# Fitting a nanobody to an anti-sigma factor antagonist

A binder for this site has to cover exposed hydrophobic side chains without stranding the polar groups among them. The target, an anti-sigma factor antagonist from Colwelliaceae, presents helices and a loop where methionine, leucine and phenylalanine sit beside serines and charged residues. Every structure and binding effect described here is computed, not measured.

Target sequence: MLNEIYNLNNDVVIKLFEDLDADAVKAMKADLASYAELSSDIVIDLKDVDFIDSSGIGAIVFLYKRMVAKGKLVAVVGLNEQPKELFKMLMLDKTIHCFDSLEHYVTTAGMLKAV

Starting nanobody: EVQLVESGGGLVQPGGSLTLSCAASGFTFNYPLSAWYRQAPGKKRELVAGILNSGSTWYMDSVKGRFTISRDNAKNSVYLQMNSLRAEDTAVYYCARSKIDFDEYDGYDHWGQGTLVTVSS

In silico complex, binder last:
């Protein structure tokens, strides 16, 4: 199972599993396209992703750009060691809202949505 | 096709130095991200250092001040100078060349096969 989607309050959580690499992105191409059509704020949960490569980064940026263009909030939660450091090196943590956990997001998200 | 070959690994005593090299063959000028990763037995792969075509560099906290990443575009090579080596630096070191297309939401990575660094007395 490469991904799972569920509702949390008014958000849709997209949980990803295992390595987010070129093979994984290719395998869920149709899912990624449908997620980009969602009409809700979204949370990309990477808690169970231990490794991400450039294809995986591309997939996340794709969702981010499509959802922000529609005025929706996009958050990333659960960055582990390698994905977290790659986000920092690429400065994606300065562009995309990142939280240590889904729980941390839930407790602080109201500040982002009040804008 | 891009192929990456790491070299320069070996056995070294604590406090010693090694220079790792990553020679690329093929077409790499569109791959602006060069990085060194490492993986110790039983541990997850971690990002050690990176360098962008702009010259901007990044290092993990535990290697700052000890390791230096650099590149030589004429030789199509990326280097990791490792000084003041510690037992905790023991790992297989991999180089990667990467491109992320933010407009087409695609990414491309090429990996070497790795070179072993052992820091032991």
């Amino acid at each position: 199972m490469l991904n799972e989607i569920y509702n949390l309050n008014n958000d849709v959580v997209i949980k990803l599993f295992e390595d987010l690499d070129a093979d994984a992105v290719k395998a869920m191409k149709a899912d990624l396209a449908s997620y980009a059509e969602l009409s809700s704020d979204i949370v990309i949960d990477l808690k169970d992703v231990d490794f991400i490569d450039s294809s995986g980064i591309g997939a996340i940026v794709f969702l981010y750009k499509r959802m922000v263009a529609k005025g929706k909030l996009v958050a990333v939660v659960g960055l582990n060691e390698q994905p977290k450091e790659l986000f920092k090196m690429l400065m994606l943590d300065k562009t995309i809202h990142c939280f240590d956990s889904l729980e941390h997001y839930v407790t602080t998200a109201g500040m982002l949505k009040a804008v | 096709e891009v192929q990456l070959v790491e070299s320069g690994g070996g056995l070294v005593q604590p406090g010693g130095s090694l220079t790792l090299s990553c020679a690329a063959s093929g077409f790499t000028f569109n791959y602006p991200l060069s990085a060194w990763y490492r993986q110790a037995p039983g541990k997850k792969r971690e990002l050690v250092a990176g360098i962008l075509n702009s010259g901007s560099t990044w290092y993990m906290d535990s290697v700052k001040g000890r390791f230096t990443i650099s590149r030589d575009n004429a030789k199509n090579s990326v280097y990791l100078q490792m000084n003041s080596l510690r037992a905790e630096d023991t790992a297989v070191y991999y180089c990667a060349r990467s491109k992320i297309d933010f407009d087409e939401y695609d990414g491309y990575d090429h990996w070497g096969q790795g070179t072993l660094v052992t820091v032991s007395s």

Numbering runs sequentially along each chain, with no antibody scheme. All mutations are in the nanobody, and each mutant is compared with the baseline, the best design so far.

## 1. Trp58→Met

Introducing Trp58→Met lowers the predicted affinity. In CDR2, Trp58 lies against Glu85 and Met89 of a target helix. The mutant cannot be placed reliably, but a thin, flexible methionine probably covers that surface less well than a broad indole ring.

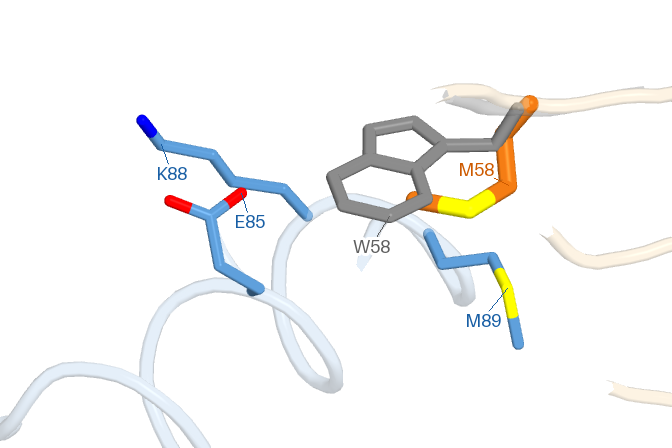
Trp58→Met laid onto the baseline's pose, with the old side chain gray, the new one orange, and target Glu85, Lys88 and Met89 blue. Throughout, dashed lines are the polar contacts of just the one model drawn; the text follows the consensus of the predictions, so the two can differ.

## 2. Lys99→Gly

In the model, Lys99→Gly seems to bind less strongly than the baseline. Lys99, in CDR3, only grazes target Ser54, and the mutant's binding geometry is uncertain, so contacts do not explain the loss.

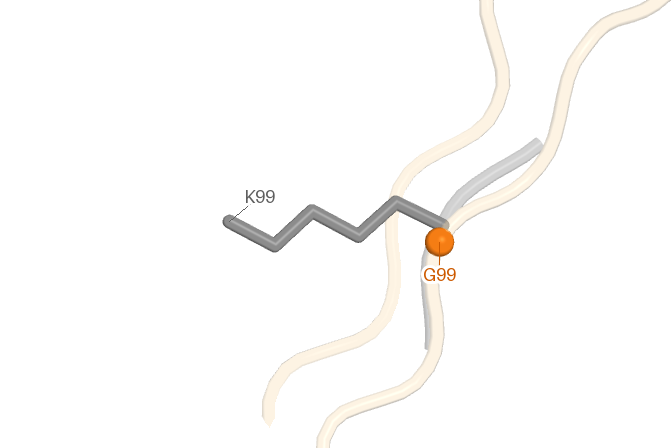
Lys99→Gly, with no target residue close enough to draw.

## 3. Ile100→Phe/Tyr105→Gly/Tyr108→Pro

The Ile100→Phe/Tyr105→Gly/Tyr108→Pro mutant is predicted to perform worse than the baseline. In the original CDR3, Ile100 nestles against target Ser54, Ile57 and Leu90, Tyr105 meets target Phe62, and Tyr108 brushes Ser54. No dependable complex emerges, and the effects of added bulk, lost rings and a rigid proline cannot be separated.

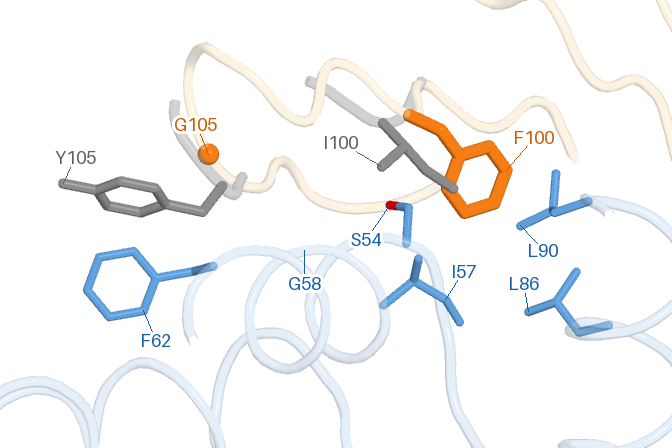
Ile100→Phe and Tyr105→Gly with target Ser54, Ile57, Phe62 and Leu90.

## 4. Ser98→Gly

Carrying Ser98→Gly, the nanobody forms a weaker modelled interaction than the baseline. Ser98 in CDR3 has only marginal contact with target Ser54. With no trustworthy placement for the mutant, the cause remains unclear.

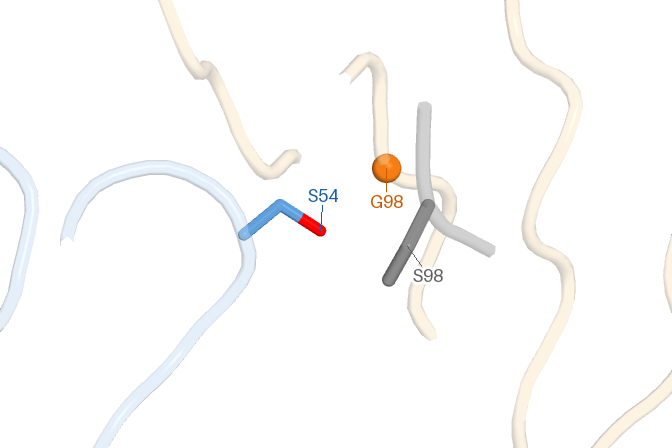
Ser98→Gly beside target Ser54.

## 5. Asp109→Glu

Computationally, Asp109→Glu appears to compromise binding. Asp109 in CDR3 rests against target Asp53, despite their like charges, and hydrogen-bonds to the backbone and side chain of target Ser54. Glutamate's contacts are unresolved, but it keeps the charge, so its extra methylene may be what spoils the fit.

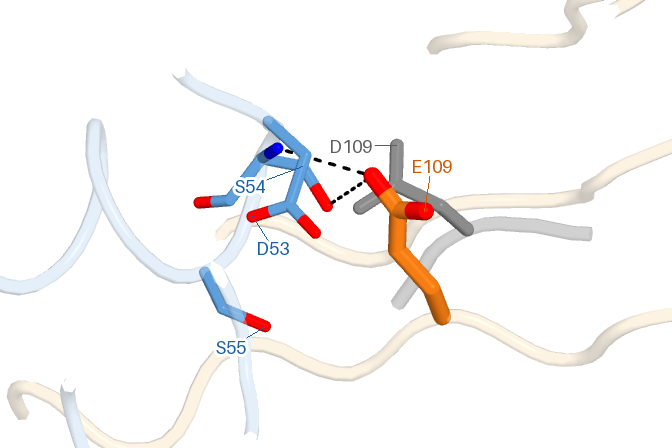
Asp109→Glu with target Asp53, Ser54 and Ser55.

## 6. Gly50→Asp/Ile100→Arg/Gly107→Met

Introducing Gly50→Asp/Ile100→Arg/Gly107→Met sharply decreases predicted affinity. Gly50 in CDR2 skims target Met89, Ile100 lies against target Ile57 and Leu90, and the Gly107 backbone hydrogen-bonds to target Ser55. The mutant has no convincing bound arrangement. Charges beside hydrophobic surface and bulk in place of glycine could each contribute.

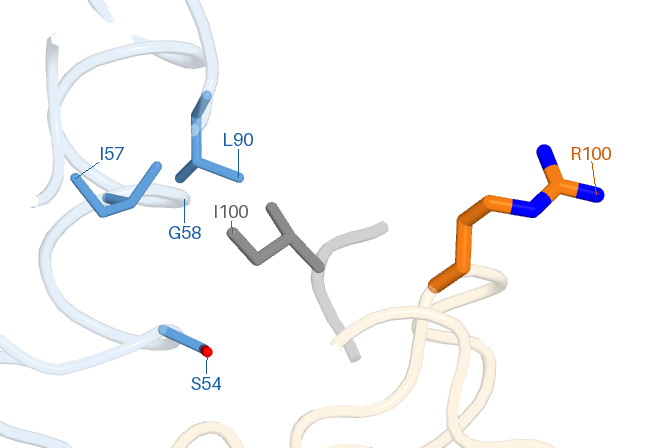
Ile100→Arg laid onto the baseline's pose, with target Ser54, Ile57, Gly58 and Leu90.

## 7. Ile100→Tyr

The prediction suggests that Ile100→Tyr binds less strongly than the baseline. Where the tyrosine would settle is uncertain, but the surface formed by target Ser54, Ile57 and Leu90 may prefer a compact aliphatic group. That would also fit the mutants containing phenylalanine or arginine here.

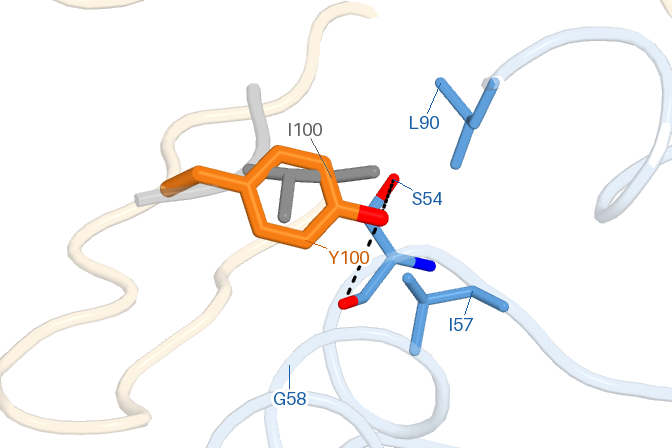
Ile100→Tyr with target Ser54, Ile57, Gly58 and Leu90.

## 8. Trp58→His/Lys99→Thr/Asp109→Ile

The Trp58→His/Lys99→Thr/Asp109→Ile mutant performs far worse than the baseline in the calculation. Its interface cannot be read with confidence, but histidine offers target Met89 a smaller ring, and an isoleucine side chain cannot hydrogen-bond to target Ser54. Replacing Lys99 may matter too. The starting design remains the baseline.

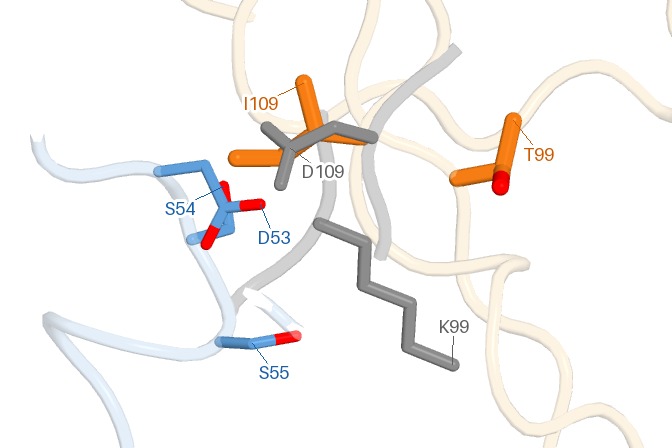
Asp109→Ile and Lys99→Thr laid onto the baseline's pose, with target Asp53, Ser54 and Ser55.

## 9. Leu33→Ile

With Leu33→Ile, the predicted interaction is far stronger than the baseline's. This CDR1 position shifts its packing from target Met89 to Leu90, while the nanobody's Ile100 gives up its own contact with Leu90. Leucine and isoleucine are isomers, so shape is the likely explanation: branching nearer the backbone may suit this hydrophobic patch. This mutant becomes the baseline.

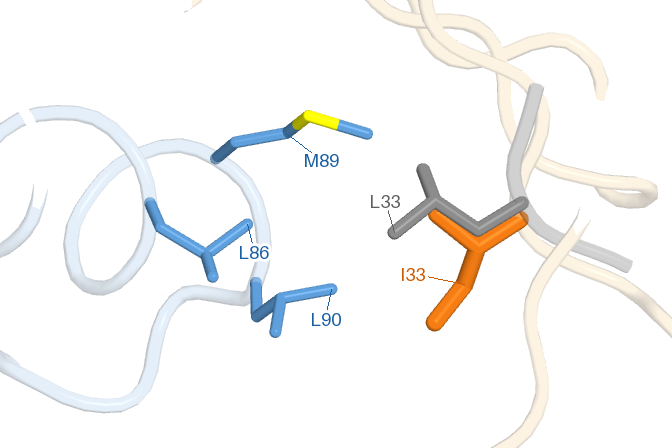
Leu33→Ile with target Leu86, Met89 and Leu90.

## 10. Gly107→Ala

In the model, Gly107→Ala appears to compromise binding severely. Gly107 brings the CDR3 backbone close enough to hydrogen-bond with target Ser55. The mutant yields no reliable complex; perhaps even a methyl group crowds this approach, or the loop needs backbone angles that favor glycine.

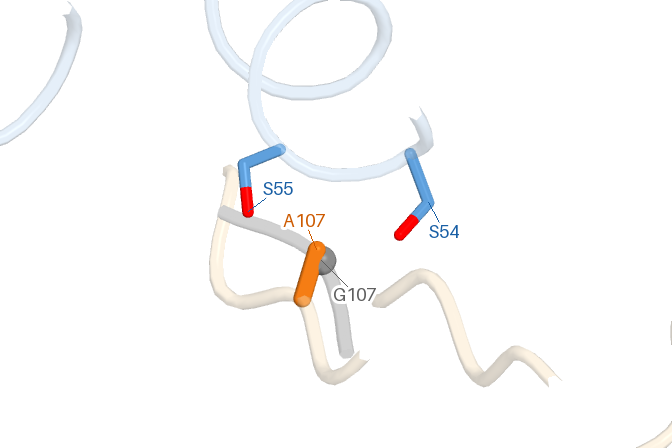
Gly107→Ala beside target Ser54 and Ser55.

## 11. Lys99→Leu

Introducing Lys99→Leu leaves predicted affinity about unchanged. Like lysine, leucine hardly reaches target Ser54, although the nanobody's Asp103 loses its salt bridge to target Lys65. Given the earlier loss with glycine, position 99 may need a side chain to steady the loop more than it needs a charge. The baseline keeps lysine.

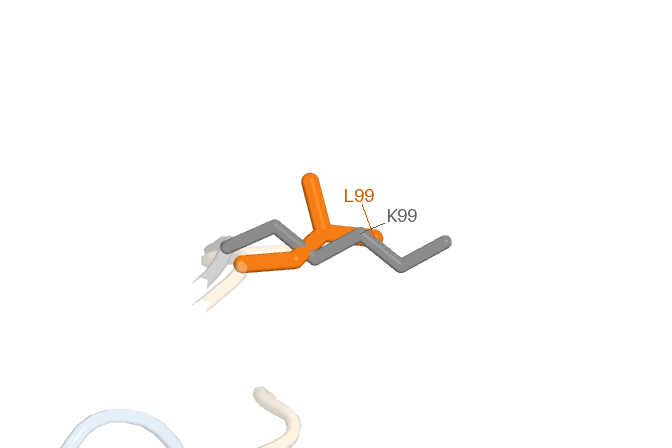
Lys99→Leu, with no target residue near enough to show.

## 12. Pro32→Leu/Ser98→Gly/Tyr105→Gly

The Pro32→Leu/Ser98→Gly/Tyr105→Gly mutant seems, by computation, to bind more strongly than the baseline. Tyr105 had been leaning on target Lys29 and Phe62, whereas Gly105 forms a backbone-to-backbone hydrogen bond with target Ala59. Position 32 in CDR1 makes no lasting contact either way, and position 98 still just brushes target Ser54. In the framework, Lys44 loses its packing against target Asp50, and Leu47 against target Leu86 and Met89.

Removing the ring may let CDR3 approach the helix, but no single mutation can take the credit. Context seems to matter, since Ser98→Gly alone and Tyr105→Gly in another combination fared worse earlier. All three mutations are carried forward.

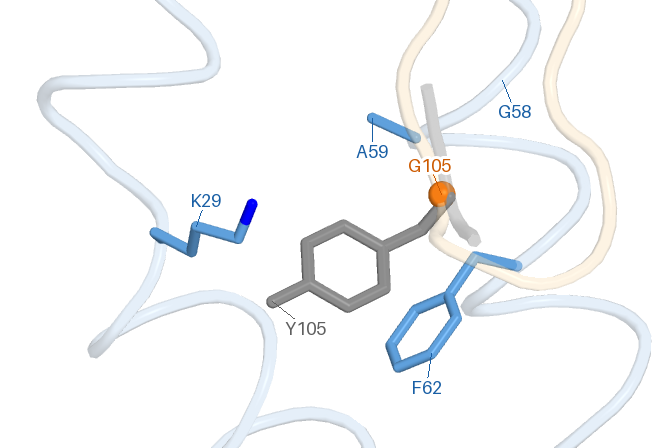
Tyr105→Gly with target Lys29, Gly58, Ala59 and Phe62.

## 13. Asp106→Gly

Against the target, Asp106→Gly is predicted to perform on par with the baseline. In CDR3, Asp106 makes only glancing contacts, while Gly106 forms a main-chain hydrogen bond with target Gly58. Other contacts reshuffle: the nanobody's Leu52 meets target Met89 and Ile100 regains target Leu90, but Leu47 leaves target Glu85 and Asp103 loses its salt bridge. Gains and losses may cancel, and Asp106 stays.

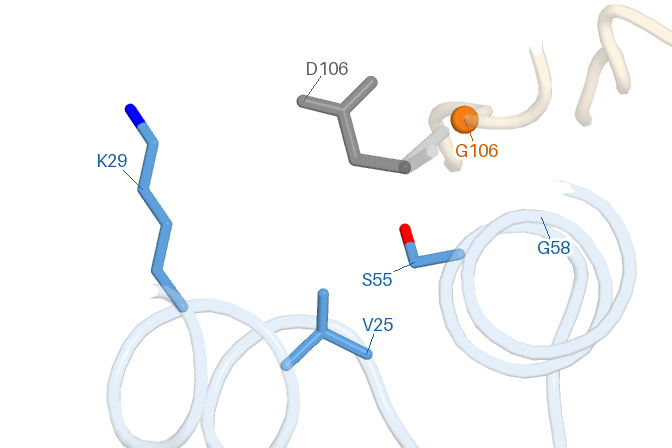
Asp106→Gly with target Val25, Lys29, Ser55 and Gly58.

## 14. Gly50→Val/Phe102→Asn/Asp103→Pro

Carrying Gly50→Val/Phe102→Asn/Asp103→Pro, the nanobody has a far weaker computed interaction than the baseline. CDR3 gives up the ring that covered target Val61 and the carboxylate paired with target Lys65, while valine adds bulk near target Met89. The new contacts are unknown, and any of these changes could be responsible.

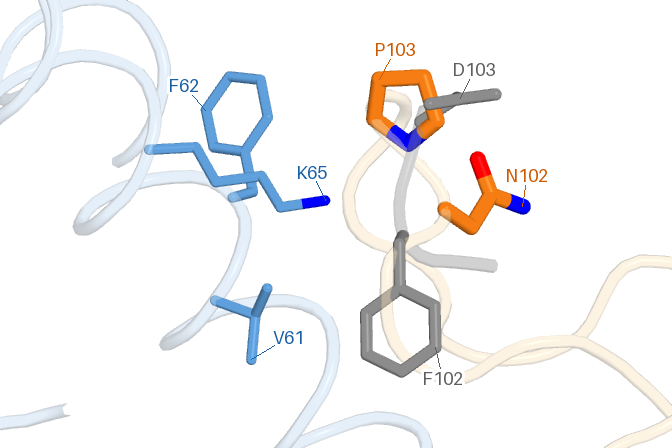
Asp103→Pro and Phe102→Asn with target Val61, Phe62 and Lys65.

## 15. Ile33→Tyr

According to the model, Ile33→Tyr appears to boost binding. Tyrosine keeps isoleucine's contact with target Leu90, extends over Met89 and hydrogen-bonds to Ser54. A hydrophobic ring with a polar tip plausibly suits this mixed surface.

Elsewhere, the nanobody's Lys44 and Leu47 regain target Asp50 and Leu86, respectively. Its Glu104 adds a backbone hydrogen bond to target Arg66, and Asp103 loses its salt bridge. This mutant becomes the baseline.

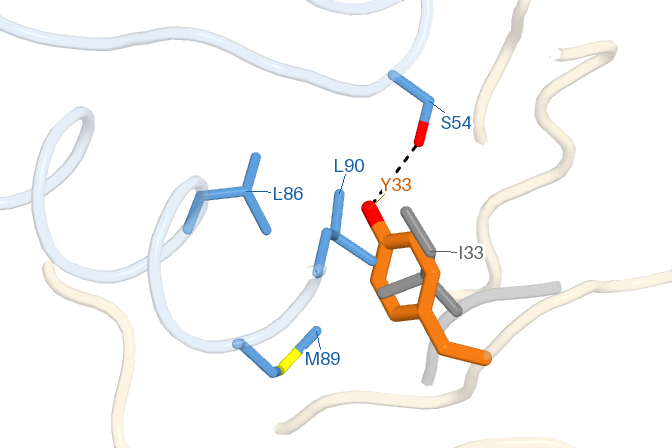
Ile33→Tyr with target Ser54, Leu86, Met89 and Leu90.

## 16. Gly50→Val/Gly98→Glu/Gly105→Ser

Introducing Gly50→Val/Gly98→Glu/Gly105→Ser greatly reduces predicted affinity. In this baseline, the glycines lightly touch the target: Gly50 at Met89, Gly98 at Ser54, and Gly105 at Gly58, Val61 and Phe62. Added side chains may crowd the interface or reshape the loops, though the mutant's placement is too uncertain to tell.

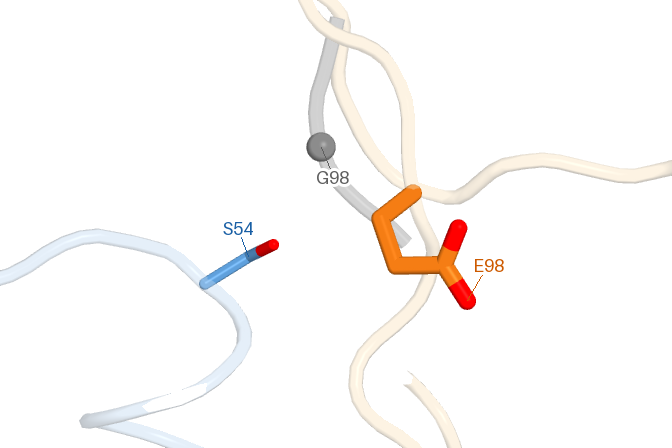
Gly98→Glu beside target Ser54.

## 17. Asp101→Ile

The Asp101→Ile mutant is expected to bind about as strongly as the baseline. Neither residue at this CDR3 position holds a steady target contact. Hydrogen bonds appear elsewhere, to target Ser55, Ala59 and Glu85, perhaps offsetting the lost pairing of the nanobody's Glu104 with target Arg66. The mutation is not kept.

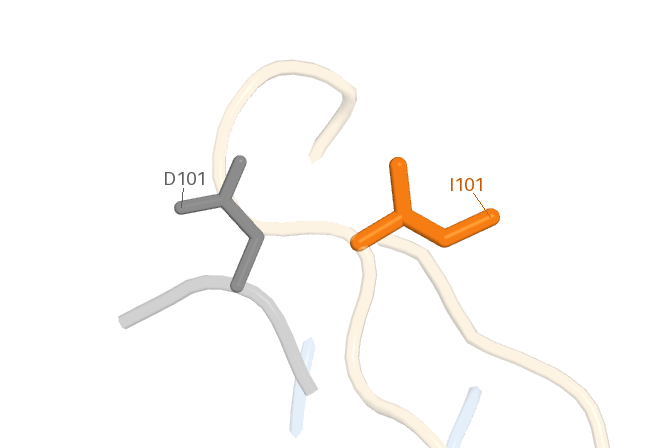
Asp101→Ile, with no target residue within drawing distance.

## What this target wants

The best design is mutant 15, which differs from the start by Pro32→Leu/Leu33→Tyr/Ser98→Gly/Tyr105→Gly. It is predicted to bind far better than the start, through a confidently modelled interface.

Final nanobody: EVQLVESGGGLVQPGGSLTLSCAASGFTFNYLYSAWYRQAPGKKRELVAGILNSGSTWYMDSVKGRFTISRDNAKNSVYLQMNSLRAEDTAVYYCARGKIDFDEGDGYDHWGQGTLVTVSS

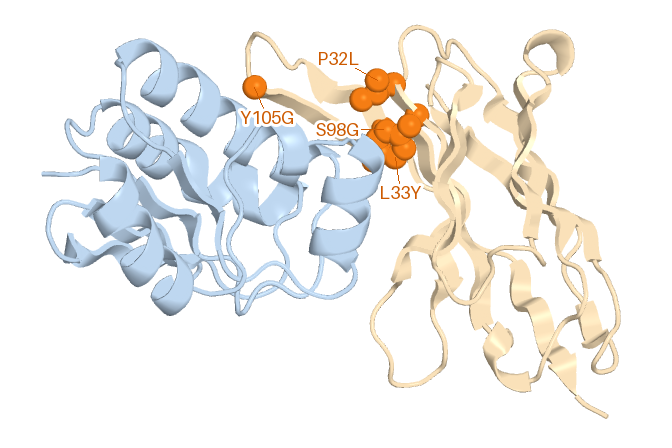
The final complex, with the target pale blue, the nanobody pale orange, and side chains that differ from the start as orange spheres.

The predictions favor broad hydrophobic cover around target Met89 and Leu90. Nanobody position 33 does best with tyrosine, which reaches both and also bonds to target Ser54. Trp58 and Leu47 cover the same helix, while framework residues Tyr37, Arg45 and Trp111 gather around target Phe51.

In CDR3, they favor a compact isoleucine at 100, glycine at 107 for the backbone approach to target Ser55, and a short aspartate at 109 for bonding to target Ser54. Phe102 and Glu104 engage target Val61 and Arg66, respectively, though neither was varied alone. Leu32, Gly98 and Gly105 are supported only as a set, and the Asp103 salt bridge appears dispensable.

The predictions argue against methionine at 58, glycine at 99, a large ring at 100, a longer acid at 109, and even a methyl group at 107. Replacing Gly50 also looks risky, although it was only tried alongside other mutations.